The target is an invasion associated locus B family protein from an unclassified Methylobacterium, possibly just one domain of it.

Target sequence: MRRVIETFGGWTLICDEEKRRRICNASQSIVTAAGGLAFSWSLAATKGGEPVFVLRAPVSGFPARTVTLDVAGQETVIRLPNCDAALCVGFLPLDAALVRQIKARAGVTIRYRVREGGDPVAIAASLDGLGAAIGSIR

Starting minibinder: MRRRYVFEIDDGFPERLRRALGDPELYALTFVLVDEDDGRAYAQEELPRTPGQRNTYLLRDLRGEVAEYSADTLARFMRRFRRLLRRYL

Co-folded model of the target and the binder:
């Protein structure tokens, strides 16, 4: 068995390959200057094969446990309800609108608060490269 | 920029991967499977070296709990995933 790791812009594709089997995912992670995780998202599969993004952000101390995803000016509020002490996890299904933005290589801004009453955080990300990564999965 | 790395998965793989990527903790958080029934997301881990279990994957969730899936089961999920991705692209 081998692991193939490829980068496409800020996106990392990981495929585990054995004969006729291929298990793949694509992800983008942003870290702070201090080295902690500021945000990550991975394109994964459900058991039914539906493509879904798994989002992670350090919002465990913020009661709403949400991030705002801004894709080319279009904002979506996403709940991250599954938390440990540091990080929360939530899901965003891939849909046709997001596919159009992947094809457009759109810029992305993720906004959240680490704690109630804290200053807003804005994290810069990008869909550039994800389309090529998906093309490699299919 | 496109970079490509190919690793044989063996006892030395984690160290070779760590050197190649510079920050292996970030890649270890990539998720491959979502179980929508219990809301768990399973990460694509460094694969175990278990003799006689080459046909299985060990997947770890956010809390470190491990699930075992047969390679054939995961391959079925991934075939459906690739099929659906083609409908979007």
């Amino acid at each position: 068995m081998r692991r193939v790791i490829e980068t496409f812009g800020g996106w990392t594709l990981i495929c585990d390959e054995e004969k006729r089997r291929r298990i793949c995912n694509a992800s983008q992670s942003i870290v702070t200057a201090a080295g902690g995780l500021a945000f990550s998202w991975s394109l994964a599969a459900t058991k039914g094969g539906e493509p879904v993004f798994v989002l992670r952000a350090p919002v465990s101390g913020f009661p709403a446990r949400t991030v705002t995803l801004d894709v080319a000016g279009q904002e979506t509020v996403i709940r991250l309800p599954n938390c440990d002490a540091a990080l929360c996890v939530g899901f965003l299904p891939l849909d046709a609108a997001l596919v159009r933005q992947i094809k457009a290589r759109a810029g992305v801004t993720i906004r959240y608060r680490v704690r109630e009453g804290g200053d807003p955080v804005a994290i810069a990300a990008s869909l550039d490269g994800l389309g090529a990564a998906i093309g490699s999965i299919r | 920029m496109r970079r490509r790395y190919v690793f044989e998965i063996d006892d030395g793989f984690p160290e070779r991967l760590r050197r190649a990527l510079g920050d292996p903790e970030l890649y270890a958080l990539t998720f491959v499977l979502v179980d929508e029934d219990d809301g768990r997301a399973y990460a694509q881990e460094e694969l175990p070296r278990t003799p006689g279990q080459r046909n299985t994957y060990l997947l770890r969730d956010l809390r470190g709990e491990v699930a075992e899936y047969s390679a054939d089961t995961l391959a079925r999920f991934m075939r459906r995933f690739r099929r659906l991705l083609r409908r979007y692209l």

All structures and mutation effects here are computed predictions, not measurements.

The first mutant makes F31->L and L62->D in the binder. F31, on a strand, lies against target S42, V54 and R56, while loop residue L62 touches target C83 and V89. Versus the reference, for now the starting design, it is predicted to bind much worse. No reliable pose emerges, but a charge facing greasy side chains and a smaller residue at 31 are both plausible costs.

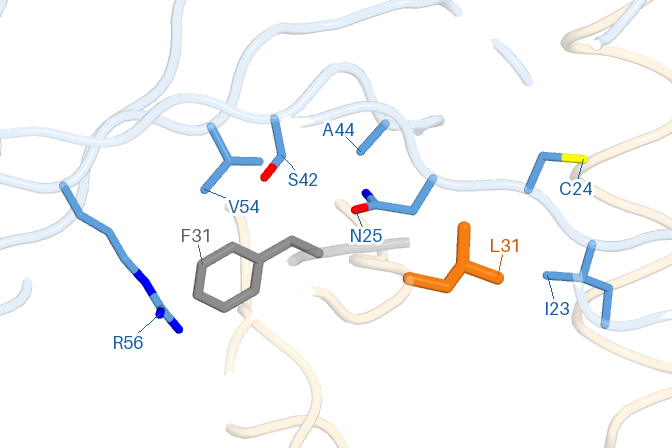
F31->L near target S42, V54 and R56, with the old side chain gray, the new one orange and target residues blue. Throughout, dashed lines are the polar contacts of just the one model drawn; the description keeps to bonds found in a majority of the models.

Next come R4->A and D72->E. Binder R4, on the first strand, covers target V4 and pairs with target E6; D72, in the second helix, forms a salt bridge with target R21. Predicted affinity is compromised. The placement is uncertain, though alanine cannot form a salt bridge, and the longer glutamate may fit R21 less well.

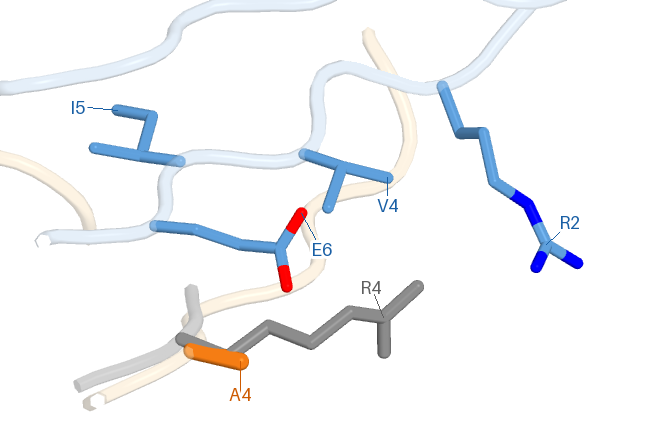
R4->A with target R2, V4, I5 and E6.

Y27->S alters a binder loop residue resting on target I14, and D72->N alters the partner of target R21. Per the model, binding moves downward. S27 has no consistent contact, and N72 hydrogen-bonds to R21 without the charge attraction. Either change could be responsible.

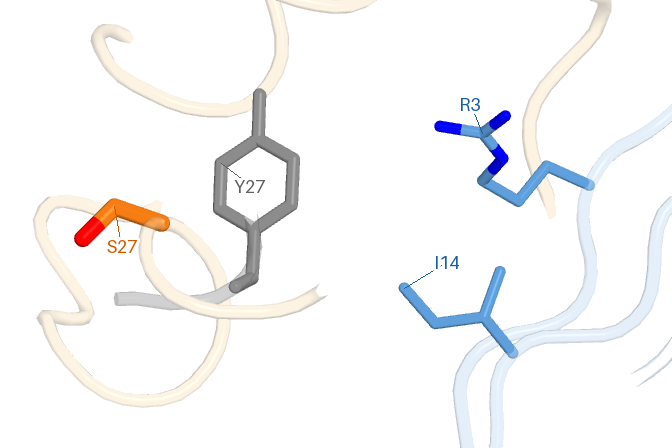
Y27->S with target R3 and I14.

In the F7->Y, M78->L mutant, the old F7 pairs its backbone with target R3 and covers target I5, while helical M78 meets target I23 and C24. This yields a looser predicted binder, with no trustworthy pose. An added hydroxyl or a branched replacement for flexible methionine might fit these nonpolar spots poorly.

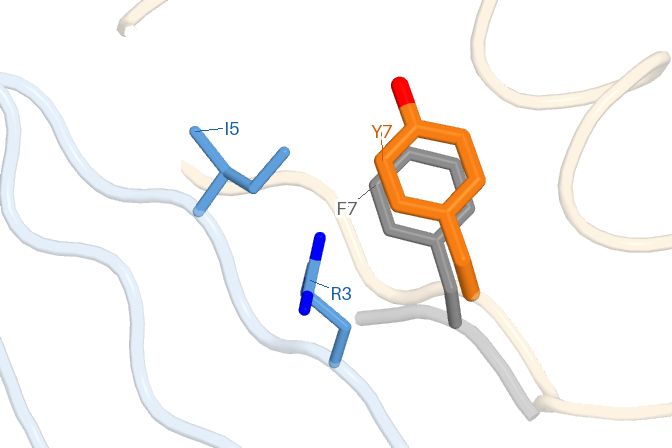
F7->Y with target R3 and I5.

Now take R3->K and F81->L. Binder R3 hydrogen-bonds through its backbone to target T7, and F81 reaches from the second helix among target L43, A44, A45, G49, P51 and I137. Against the reference, modelled binding is far worse, and the arrangement is unresolved. Lysine can keep backbone bonds, so I suspect leucine underfills the F81 pocket, though neither mutation is tested alone.

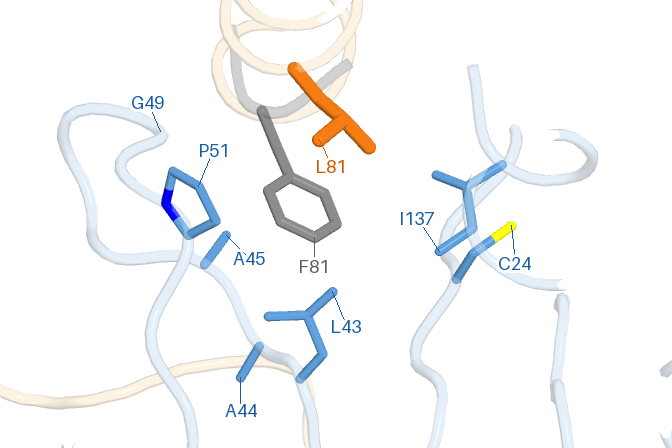
F81->L overlaid on the reference pose, with target L43, A44, A45, P51 and I137.

L26->Q and D35->M change two binder loop residues, one touching target V31 and the other salt-bridged to target K47. Expected affinity is badly compromised. There is no dependable structure to inspect, but methionine necessarily gives up the charge pairing.

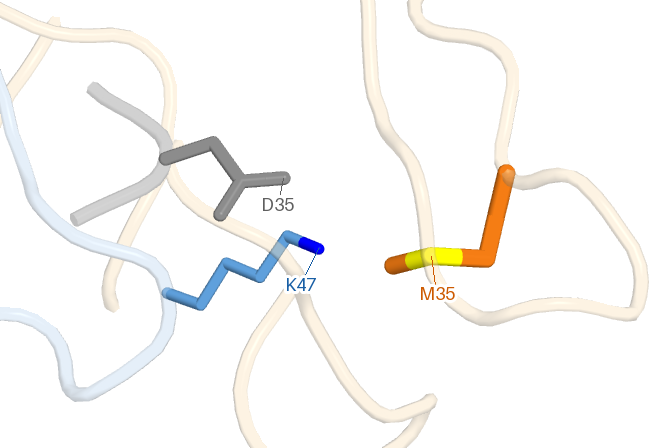
D35->M overlaid on the reference pose, beside target K47.

The next pair is V6->E and L58->T. Binder V6 lies on the first strand against target R2 and V4; L58 has no regular target contact. Predicted binding moves sharply upward, and this mutant becomes the reference, with both mutations carried forward. E6 forms a salt bridge with target R2 and still touches V4, while T58 stays off the interface. Charge complementarity is the likely gain, but contacts shift elsewhere too: binder Y27 and L29 reach target R3, and F31 stops resting on target S42, V54 and R56.

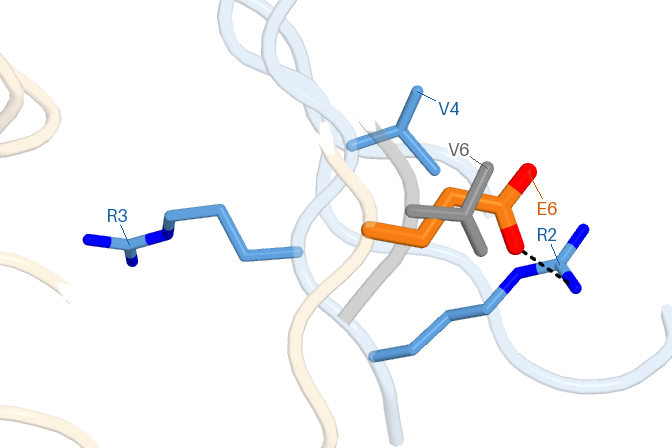
V6->E with target R2, R3 and V4.

R2->H and F77->T replace the binder's N-terminal salt bridge to target E6 and a helical ring lying against target K47. They yield a much looser binder in the prediction. H2 hydrogen-bonds to E6 and touches target F8, while T77 keeps contact with K47 and bonds to its backbone. These polar contacts apparently do not repay the lost charge pair and aromatic surface.

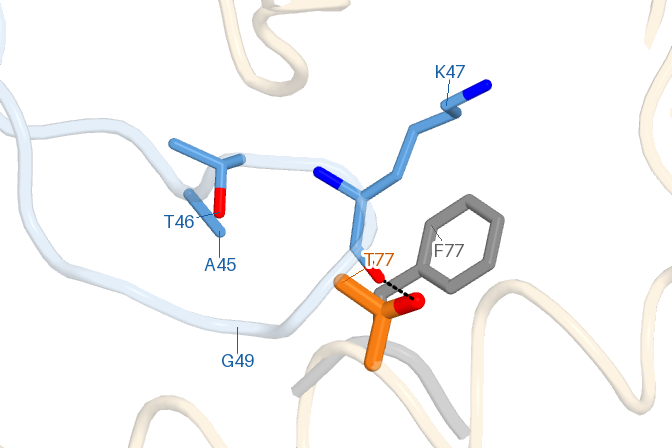
F77->T with target A45, T46, K47 and G49.

Another mutant combines F77->V, again beside target K47, with R82->Y. Binder R82 hydrogen-bonds to the backbone of target R22 and lies along target I137 and R138. It is predicted to bind far worse than the reference. V77 still touches K47, while Y82 keeps I137 but bonds to the backbone of target C24 instead. Both smaller residues tried at 77 fare poorly, hinting that the ring matters, although each comes with another mutation.

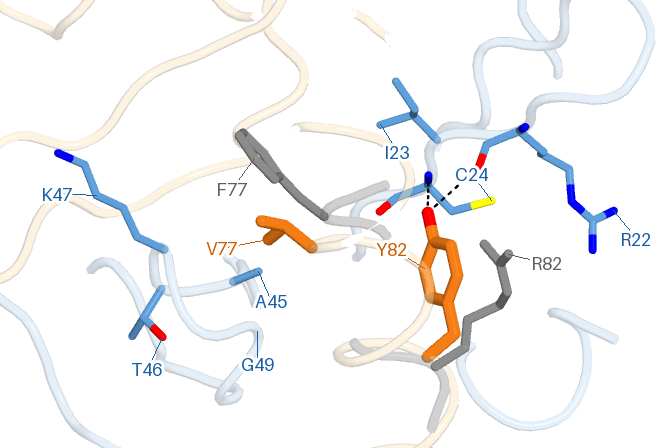
R82->Y and F77->V with target R22, C24 and K47.

With L26->E and L84->I, the binder changes a loop leucine that only grazes the target around I14 and V31, and a helical one resting on target E50 and P51. Computed affinity is reduced. E26 makes no lasting contact, while I84 keeps both neighbors and adds target G49. The contacts offer little explanation, though isoleucine generally suits helices less well than leucine.

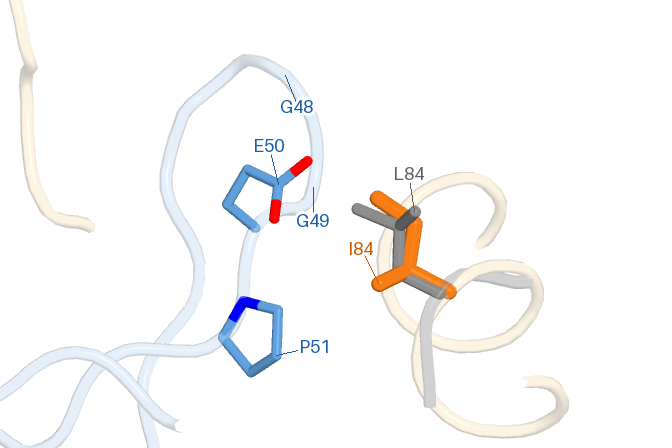
L84->I with target G49, E50 and P51.

Then come Y42->R and Y88->L. In the reference, binder loop residue Y42 covers target V54, R56, V89 and F91 and hydrogen-bonds to R56; Y88, ending the second helix, touches target V99. Per the model, binding moves upward, so both mutations join the reference. R42 only brushes F91, and L88 settles against target L94. Binder E45 trades its salt bridge with target R3 for one with R56, and binder V32 gains a backbone bond to target K47. Since Y42's contacts largely vanish, the benefit may lie in this rearrangement or in the leucine pairing.

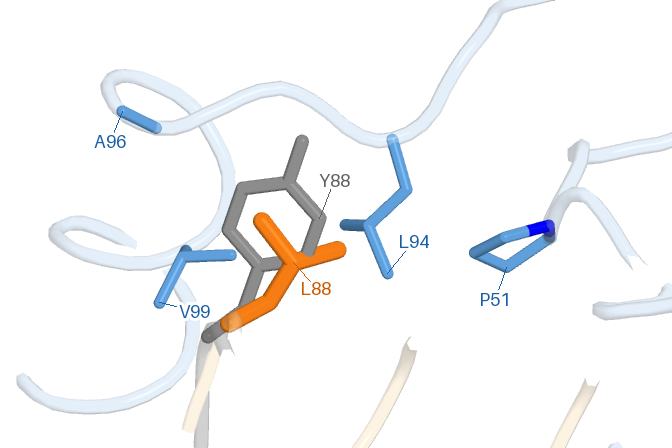
Y88->L with target P51, L94, A96 and V99.

E45->T and L62->A replace the binder strand residue now paired with target R56 and the leucine lying across target N82, C83, D84 and V89. The result is a far looser predicted binder that cannot be placed reliably. Losing the charge could explain it, but with L62->D also faring badly, position 62 may need nonpolar bulk.

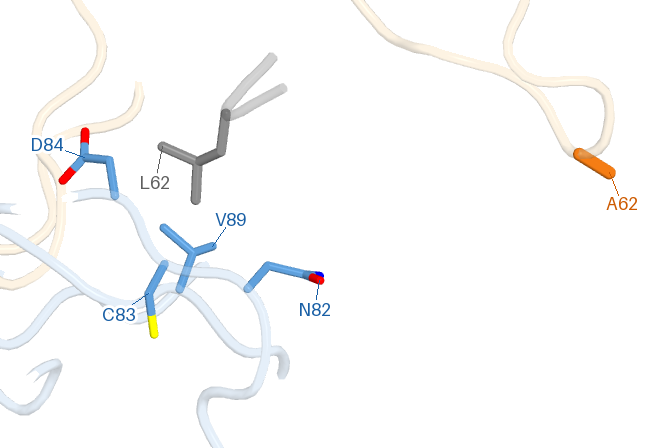
L62->A overlaid on the reference pose, with target N82, C83, D84 and V89.

E45->T, the partner of target R56, is next paired with A41->P, at a binder loop position in faint contact with target N82 and F91. Versus the reference, modelled binding is much worse, with no convincing pose. The missing salt bridge is again a suspect, but proline could also distort the loop.

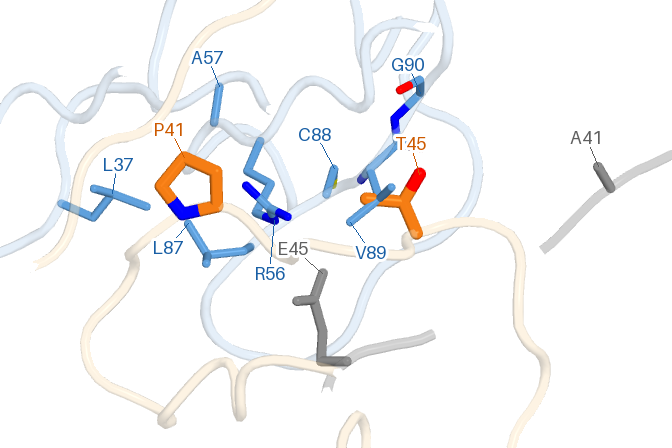
E45->T and A41->P overlaid on the reference pose, with target R56, A57 and V89.

A41->P then appears with A75->E, which changes a binder helix residue tucked against target R21. Predicted affinity is severely compromised, and the binding mode is unclear. Glutamate near arginine sounds attractive, but there may be no room for it, and proline could account for the drop by itself.

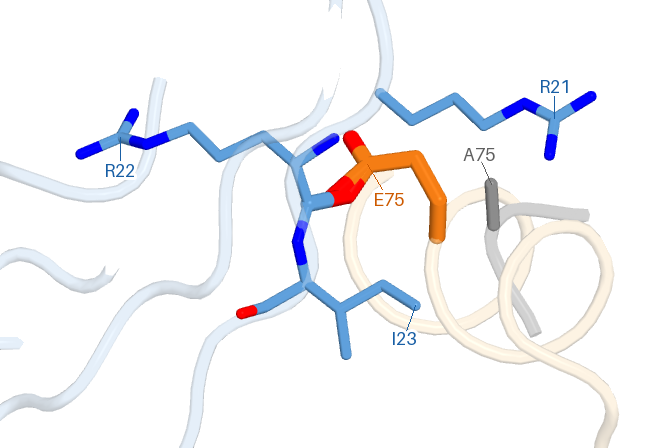
A75->E with target R21, R22 and I23.

F13->K and A75->G alter both binder helices, where F13 lies against target R3 and A75 against target R21. Computed binding moves steeply downward. Without a credible pose I can only infer that lysine repels R3, or that glycine loosens the helix.

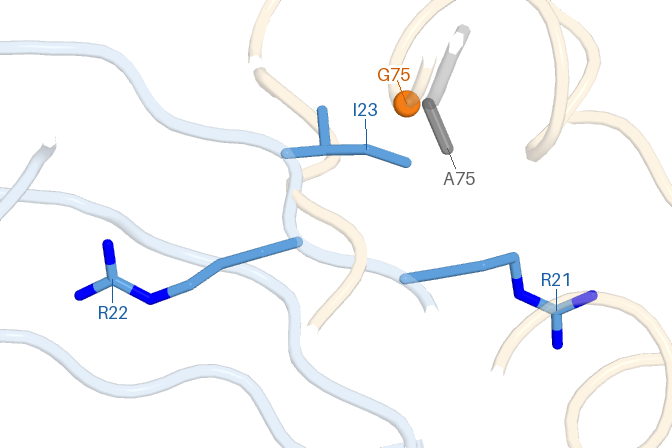
A75->G overlaid on the reference pose, with target R21, R22 and I23.

Consider V32->L with L88->K. Binder V32 pairs its backbone with target A45 and K47 and touches target T46 and F91; L88 meets target L94. The pair yields a much weaker expected binder with no settled position. Leucine favors strands less than valine does, and lysine brings a charge to a nonpolar patch where both tyrosine and leucine fit.

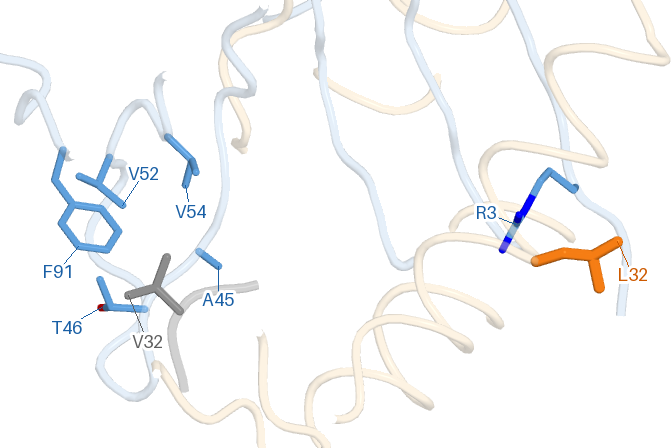
V32->L overlaid on the reference pose, with target A45, T46, V52 and F91.

L74->K and L89->M change a helical binder leucine on target I23 and the terminal one among target V99, K103 and I134. This mutant is predicted to bind far worse than the reference. Its pose is doubtful, but charge against I23 seems a likelier problem than the conservative methionine.

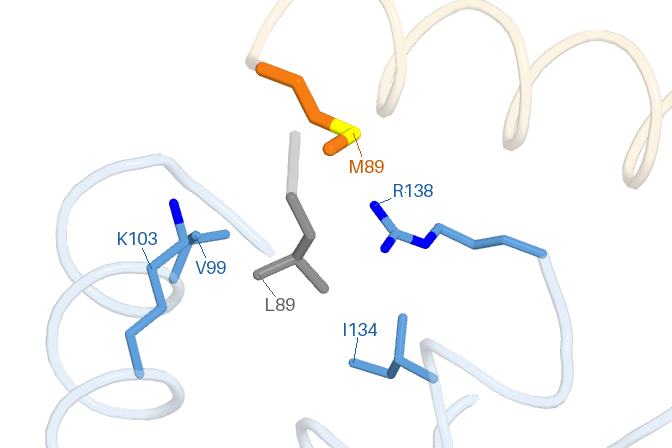
L89->M overlaid on the reference pose, with target V99, K103, I134 and R138.

L26->F and D72->Y put rings where the binder skims target I14, S27 and S29 and where it pairs with target R21. Modelled affinity is heavily compromised, leaving no firm structure. Every replacement of D72 has come with a drop, consistent with a preference for a short acid, but the same record of losses applies to L26.

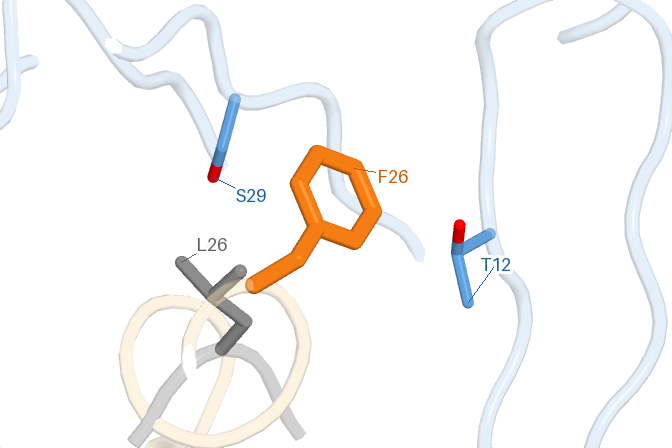
L26->F with target T12 and S29.

E46->S removes a binder strand acid that pairs with target R3 and sits near target D16, while R82->K changes the arginine spanning target R22, I137 and R138. Per the model, binding moves downward. S46 hardly reaches R3, and K82 just grazes I137. Like tyrosine, lysine misses the R22 backbone, so that bond may matter, as may the lost salt bridge.

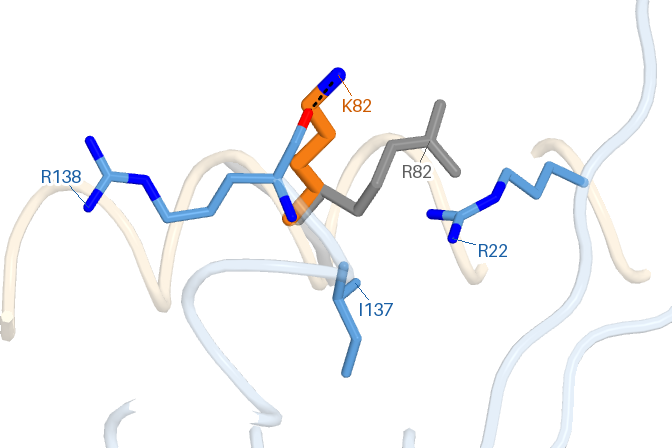
R82->K with target R22, I137 and R138.

The best design is therefore the reference carrying V6->E, L58->T, Y42->R and Y88->L. It is predicted to bind far better than the start, with a confidently modelled interface.

Final sequence: MRRRYEFEIDDGFPERLRRALGDPELYALTFVLVDEDDGRARAQEELPRTPGQRNTYTLRDLRGEVAEYSADTLARFMRRFRRLLRRLL

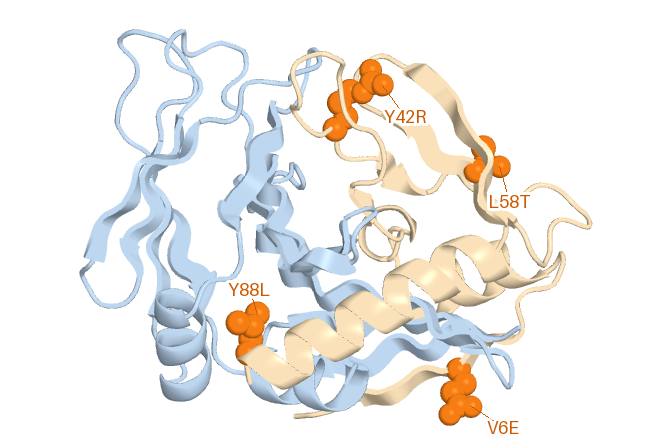
The whole final complex, with the target pale blue, the binder pale orange and side chains that differ from the start as orange spheres.

Since all mutations came in pairs, individual preferences remain inferences. The predictions favor a binder that pairs backbones with the target's N-terminal strand through residues 3 to 9, and with target A45 and K47 through V32. They also favor matched charges: binder E6 for target R2, E46 for target R3, E45 for target R56, D72 for target R21, and binder R2 and R4 for target E6.

Along the second helix, the favored binder offers nonpolar L74 and M78 to target I23, a small A75 to target R21, aromatic F77 to target K47 and F81 to the pocket around target P51. Binder R82 reaches the target R22 backbone, and leucines at 62, 88 and 89 cover target V89, L94 and V99 respectively. The predictions argue against shrinking those rings, putting charges on the nonpolar patches, removing the salt bridges or placing proline at binder position 41.